# A nanobody against an Asgard GRAM domain protein

The target is a GRAM domain-containing protein from the Asgard group, possibly a single domain of it, and the binder is a nanobody. All structures and binding effects described here are computed predictions, with none measured.

Target sequence: MFKKKSKIILEKFPEEDIIKKQVGANCFGQESKGLRQIRGNGVLILTDEELFFEYWVPEREIHIPIKSINAIEKTKWHLKKTKGRPLLKVNYFNDEGEEDSIAWWVNDVQEWVNVLERKILSS

Starting nanobody: QVQLQESGGGLVQAGGSLRLSCAASGTTDFIQKMGWYRQAPGKERELVAGIDKDGGLKYADSVKSRFTISRDNAKNTVYLQMNSLKPEDTAVYYCAAIVLRGSLRRYWGQGTQVTVSS

Computed backbone of the complex, before any changes:
Amino acid sequence: MFKKKSKIILEKFPEEDIIKKQVGANCFGQESKGLRQIRGNGVLILTDEELFFEYWVPEREIHIPIKSINAIEKTKWHLKKTKGRPLLKVNYFNDEGEEDSIAWWVNDVQEWVNVLERKILSS
Amino acid sequence: QVQLQESGGGLVQAGGSLRLSCAASGTTDFIQKMGWYRQAPGKERELVAGIDKDGGLKYADSVKSRFTISRDNAKNTVYLQMNSLKPEDTAVYYCAAIVLRGSLRRYWGQGTQVTVSS
């Protein structure tokens, strides 16, 4: 259990700025070719400005500006891995200006899709 | 599924005007928003102006009152009228469309260069 770590992560954002959150989101990784790609559990947070994820271990932050997102999908596979359930997949331009994608297992994939789509459409 | 074709870019003197056009083709019935973005060398791509399917408008503060976005629904075309152009408006201008058909996807045009000389 990572309750203390998750509290610290959530406290990086004012509570009123958090549109949706999931503690224990499982990140399947970024498609981009990094030597330090890390897969694991952490906290997924949506604000008006970004979709944010931080791993519990190691403490690595992933920031995806809403304006950088090109597609929201449900998929069963990401980076040749699956849980046999739909994953939340986001296609975006990364910090280097390249097309990239990332996916998570989350408890309520359709709700995440709906909220993200509303945020992108309202931006 | 949606293709966007920009036109109307070019070289213009400061204080001048240009009109950009973006024609959408393909499965255009599900377009929710269209708009213009721009990217100057060494800078991030930024929203310039947008128009949603209900006619809602949005402008960057830096272009407000100088630029006007409009749409011709019969032609699936959006326009950007750019007046009182400044050298800092120099950029590649991209048309974008947000489509929602089962899932959300943003499509981009190839871009058109606008160069404003002093």

Residues are numbered sequentially along each chain, not by an antibody scheme.

The nanobody's CDR3 lies along a target strand, pairing its backbone with Asn70 and Ile72, and rests against a helix carrying Glu117, Ile120 and Leu121. Its CDR1 meets the end of that helix. From the framework, Glu44 forms a salt bridge with target Lys67, while Trp108 hydrogen-bonds to target Asn70 and leans on Phe93.

Each mutant is compared with the template, the best design up to that point, which is initially the starting nanobody.

## 1. Leu104→Ala

Leu104, in the binder's CDR3, nestles against target Glu117, Ile120 and Leu121, and its backbone hydrogen-bonds to Glu117 and the backbone of Ile72. The predicted effect of alanine is negative. The mutant cannot be placed on the target with confidence, probably because a methyl group leaves much of leucine's nonpolar seat empty.

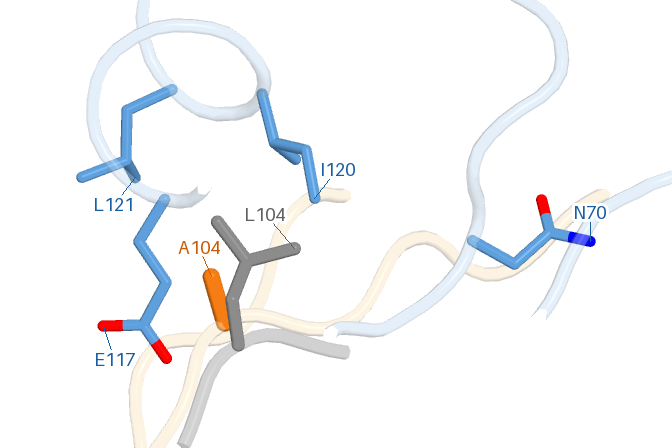
Leu104→Ala near target Glu117, Ile120 and Leu121, with the old side chain gray, the new one orange and target residues blue. Each close-up shows one of several predicted models, with close polar atoms joined by dashes; only those that persist from model to model count as bonds in the text.

## 2. Leu104→Tyr

Tyrosine puts an aromatic ring where leucine meets the target helix. This mutant comes out far behind in the prediction. Its placement is uncertain, and a plausible reading is that the rigid ring does not fit between strand and helix.

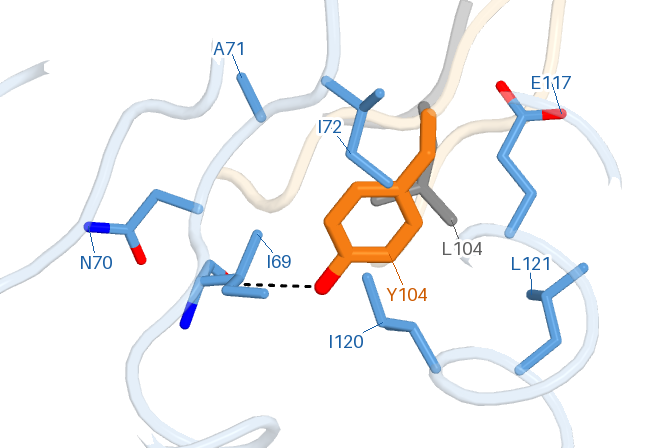
Leu104→Tyr with target Ile72, Glu117, Ile120 and Leu121.

## 3. Arg105→Asn

The next CDR3 residue, Arg105, lies against target Ala71 and forms a salt bridge with Glu73. Swapping it for asparagine is neutral in the calculation, and the template stays. Asn105 only grazes target Asn70 and Ala71. The lost salt bridge seems to contribute little, as is common for ion pairs exposed to water.

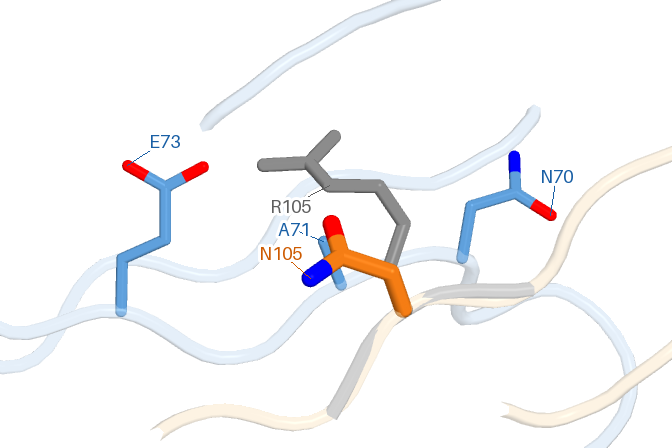
Arg105→Asn with target Asn70, Ala71 and Glu73.

## 4. Leu100→Val

Leu100 of CDR3 just brushes target Glu117 and Leu121. With the shorter valine, the prediction is about level and the template is retained. Val100 settles against Leu121, while binder Lys33 loses its hydrogen bond to the backbone of target Ser123. These changes may offset each other, or both may be minor.

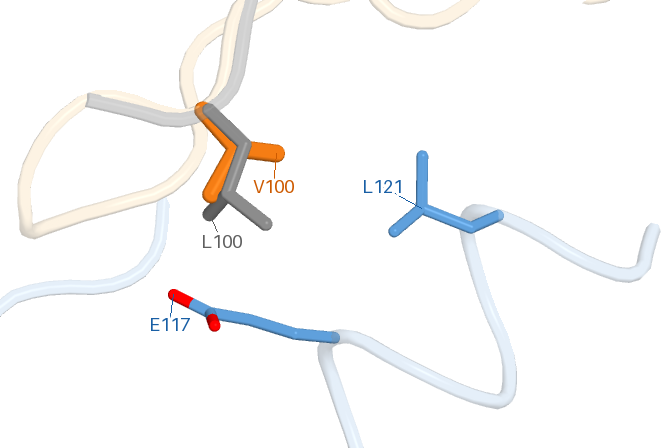
Leu100→Val with target Glu117 and Leu121.

## 5. Leu104→Asp

Aspartate brings a negative charge to leucine's place beside target Glu117, Ile120 and Leu121. The swap is strongly disfavored by the calculation. No reliable binding arrangement emerges. A carboxylate here would probably shed water without compensation and be repelled by Glu117.

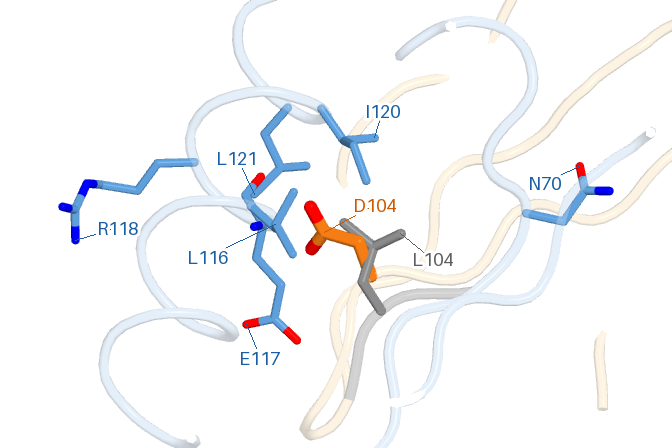
Leu104→Asp laid onto the template's pose, with target Glu117, Ile120 and Leu121.

## 6. Leu104→Asn

Asparagine offers the helix roughly leucine's branched outline, but with a neutral, polar tip. The predicted effect is strongly negative. The complex is again poorly defined, which suggests that removing the charge is not enough and the site prefers hydrocarbon.

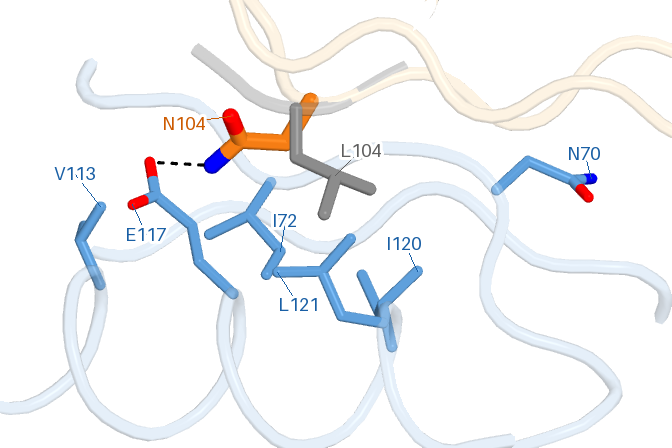
Leu104→Asn with target Ile72, Glu117, Ile120 and Leu121.

## 7. Leu104→Met

Methionine replaces the leucine against the helix with an unbranched, flexible chain of similar size. It comes out behind in the prediction, though by less than the polar swaps. Its position on the target remains doubtful. Nonpolar character alone appears insufficient, so shape probably matters too.

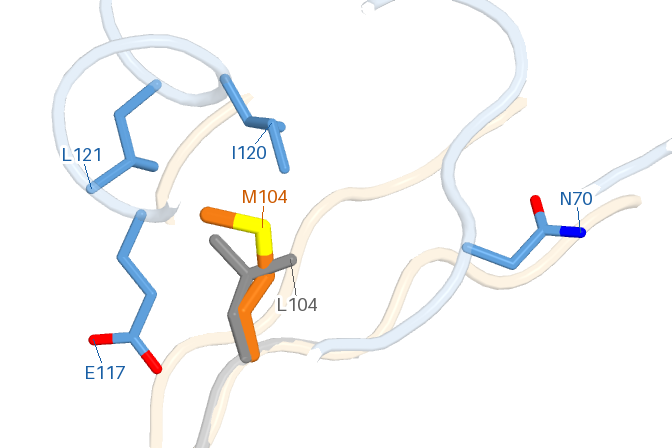
Leu104→Met with target Asn70, Glu117, Ile120 and Leu121.

## 8. Leu100→Glu

This swap makes binder Leu100, in glancing contact with target Glu117 and Leu121, acidic. The calculation finds little difference, and the template stands. Glu100 sits near the like charge of Glu117. Binder Arg106 gains a hydrogen bond to target Ser123, while Lys33 loses its own, and binder Gln32 leaves Leu121. Position 100 may be exposed enough for water to screen the repulsion.

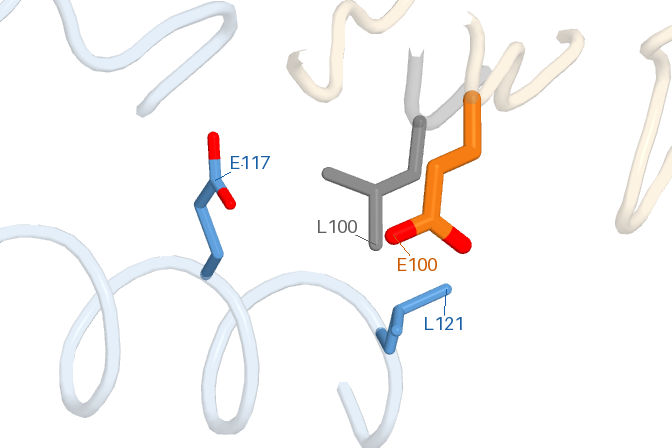
Leu100→Glu with target Glu117 and Leu121.

## 9. Leu104→Arg

Arginine places a long, positive side chain where leucine touches target Glu117, Ile120 and Leu121. The mutant falls far behind in the prediction, with no dependable placement. Any attraction to Glu117 apparently fails to repay the cost of a bulky charge on a nonpolar patch.

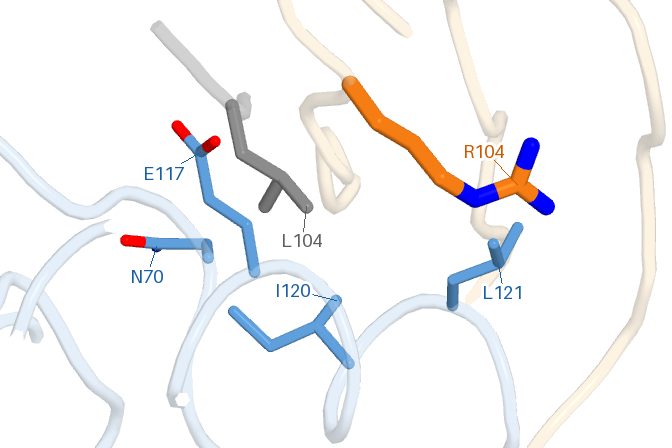
Leu104→Arg with target Asn70, Glu117, Ile120 and Leu121.

## 10. Leu104→Trp

Tryptophan presents the largest ring system to the helix surface that leucine covers. The calculation disfavors it heavily. The nanobody's position is unresolved. As with tyrosine, the likely obstacle is bulk, which could pry CDR3 from the target strand.

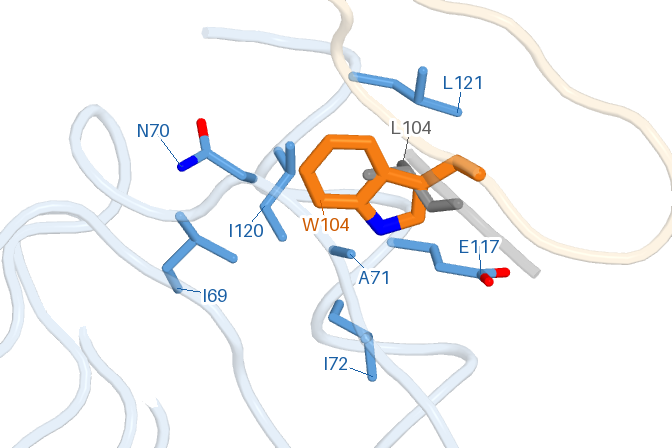
Leu104→Trp with target Asn70, Ile72, Ile120 and Leu121.

## 11. Asp52→Tyr

Asp52, in the binder's CDR2, makes no consistent contact with the target. The predicted effect of tyrosine is positive, and this mutant becomes the template. Tyr52 hydrogen-bonds to the backbone of target Leu121. Binder Tyr37 and Lys58 gain bonds to the backbones of Ser123 and Ser122 respectively, and binder Ile98 meets target Ile120. In exchange, binder Gln32 and Leu104 leave Leu121, and Lys33 releases Ser123.

The longer side chain seems to reach the helix end, where backbone carbonyls typically lack partners. Removing a negative charge from that neighborhood may also help.

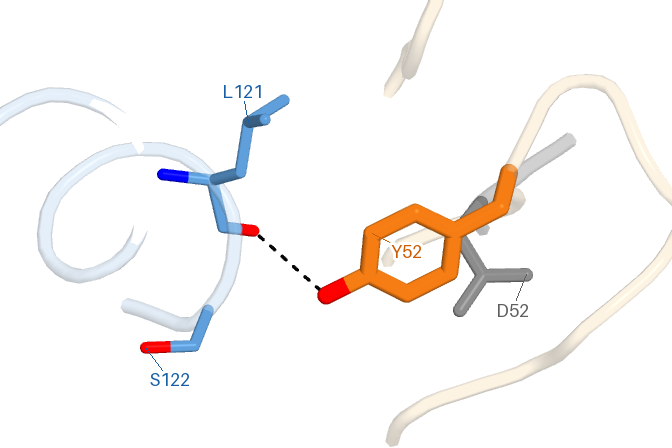
Asp52→Tyr with target Leu121 and Ser122.

## 12. Asp29→Ser

Asp29, in the binder's CDR1, has no lasting target partner. Serine leaves the prediction essentially unchanged, and the swap is not kept. Ser29 also stays clear of the target, which probably explains the indifference.

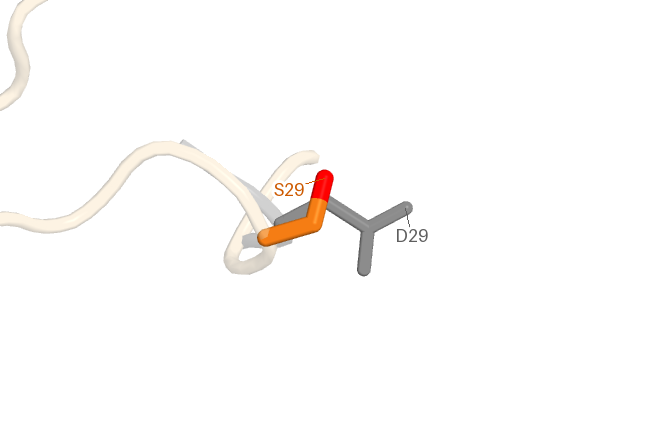
Asp29→Ser, with no target residue close enough to be drawn.

## 13. Lys33→Ser

In the template, Lys33 of CDR1 hydrogen-bonds to the backbone of target Leu121. The serine mutant is strongly disfavored by the calculation. Ser33 makes no stable contact, and binder Tyr37 and Tyr52 lose their bonds to the target backbone, although Gln32 and Leu104 return to Leu121. A long, positive hydrogen-bond donor appears to hold this part of the interface together.

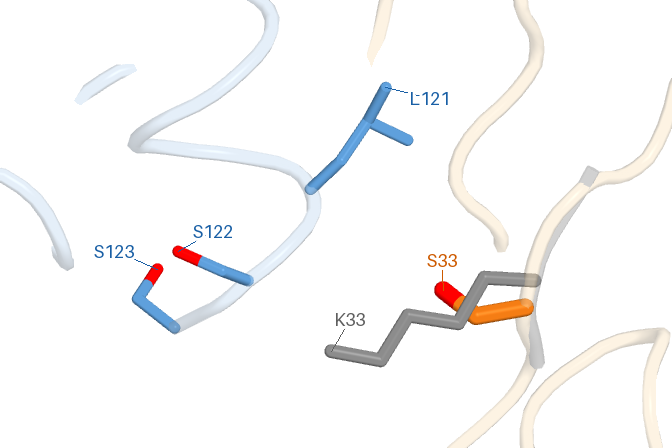
Lys33→Ser with target Leu121, Ser122 and Ser123.

## 14. Leu100→Tyr

Binder Leu100 now only skims target Glu117. Tyrosine comes out about even in the prediction, so leucine stays. Tyr100 makes the same faint contact. Binder Tyr52 comes to rest on target Leu121, and Leu104 loses its backbone bond to Ile72. Tolerance of valine, glutamate and tyrosine suggests that position 100 is peripheral.

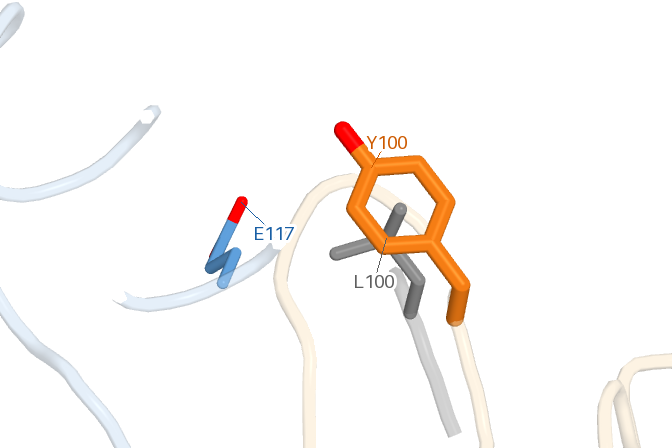
Leu100→Tyr with target Glu117.

## 15. Arg106→Phe

Arg106 of CDR3 lies against target Asn70, pairs with its backbone, and hydrogen-bonds to the backbone of Ile69. Phenylalanine is favored by the calculation and joins Tyr52 in the template. Phe106 gives up the Ile69 bond, keeps the Asn70 contacts and adds target Ile120. Covering that nonpolar side chain probably outweighs the lost bond.

Elsewhere, binder Leu100 and Ser103 close in on target Glu117 and Glu73 respectively. Binder Ile98 leaves Ile120, Tyr37 loses its bond to Ser123, and Leu104 loses its bond to Glu117.

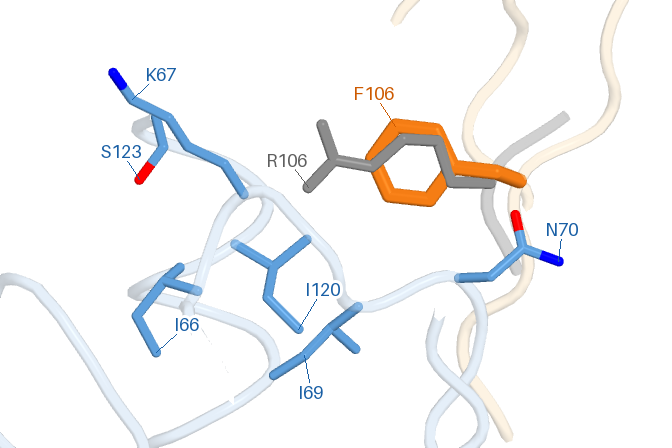
Arg106→Phe with target Ile69, Asn70 and Ile120.

## 16. Leu104→Val

Binder Leu104 now fits against target Ile72, Glu117 and Ile120, still pairing with the Ile72 backbone. The predicted effect of valine is strongly negative. Yet Val104 keeps all these partners, and binder Lys33 regains its bond to target Ser123, so the contacts do not explain the drop. The shorter side chain may fill the site less snugly.

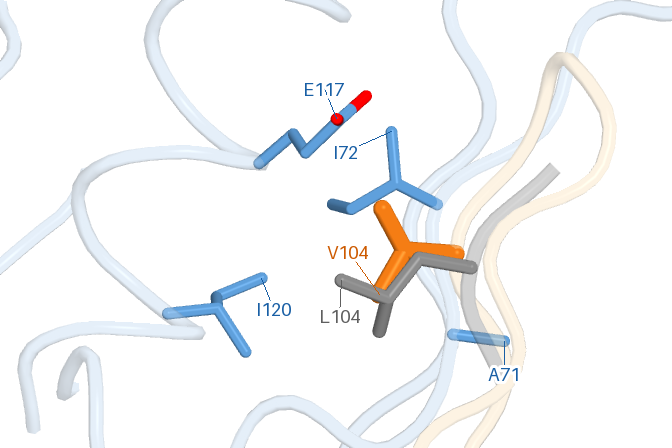
Leu104→Val with target Ala71, Ile72, Glu117 and Ile120.

## 17. Lys33→Arg

Arginine preserves the charge of binder Lys33, which hydrogen-bonds to the backbone of target Leu121. The mutant comes out ahead in the prediction and becomes the template. Arg33 bonds to the same backbone, so no new partner accounts for the gain. Its broad guanidinium group may cap the helix end with better geometry.

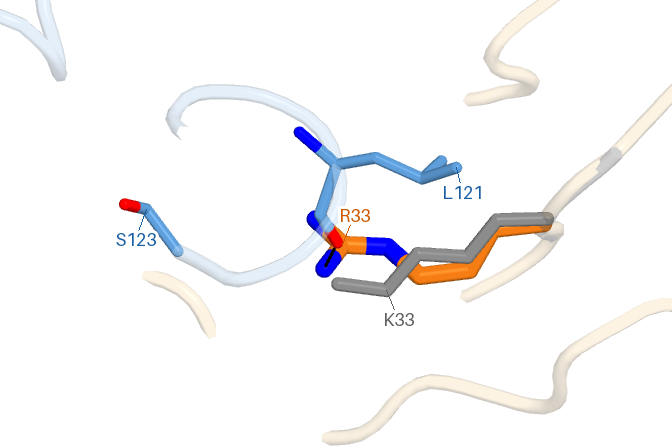
Lys33→Arg with target Leu121 and Ser123.

## The resulting design

The best design carries Lys33→Arg, Asp52→Tyr and Arg106→Phe. It comes out far ahead of the starting nanobody in the prediction, with a confidently modelled interface.

Final nanobody: QVQLQESGGGLVQAGGSLRLSCAASGTTDFIQRMGWYRQAPGKERELVAGIYKDGGLKYADSVKSRFTISRDNAKNTVYLQMNSLKPEDTAVYYCAAIVLRGSLRFYWGQGTQVTVSS

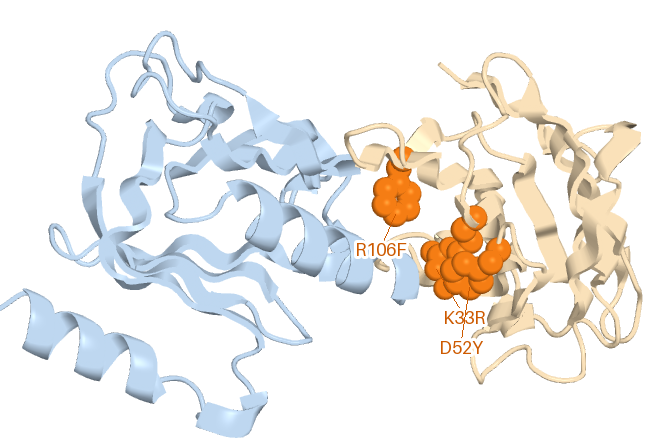
The whole final complex, with the target pale blue, the binder pale orange and side chains that differ from the start as orange spheres.

## What this target wants from a binder

The predictions favor a CDR3 that pairs with the target backbone at Asn70 and Ile72 while laying nonpolar side chains on Ile120. Binder position 104 is the most demanding of those explored. Leucine is preferred to every alternative tried, so smaller, unbranched, aromatic, polar and charged replacements are best avoided. At binder position 106, phenylalanine is favored over arginine.

At the end of the target helix, the calculation rewards long hydrogen-bond donors that reach the Leu121 backbone. That means tyrosine at binder position 52 and a basic residue at 33, where arginine leads lysine and the short serine is costly.

Binder positions 29, 100 and 105 tolerate the swaps tried, even when a salt bridge is lost. Predicted binding appears to depend chiefly on a close nonpolar fit between strand and helix and on hydrogen bonds to the helix end.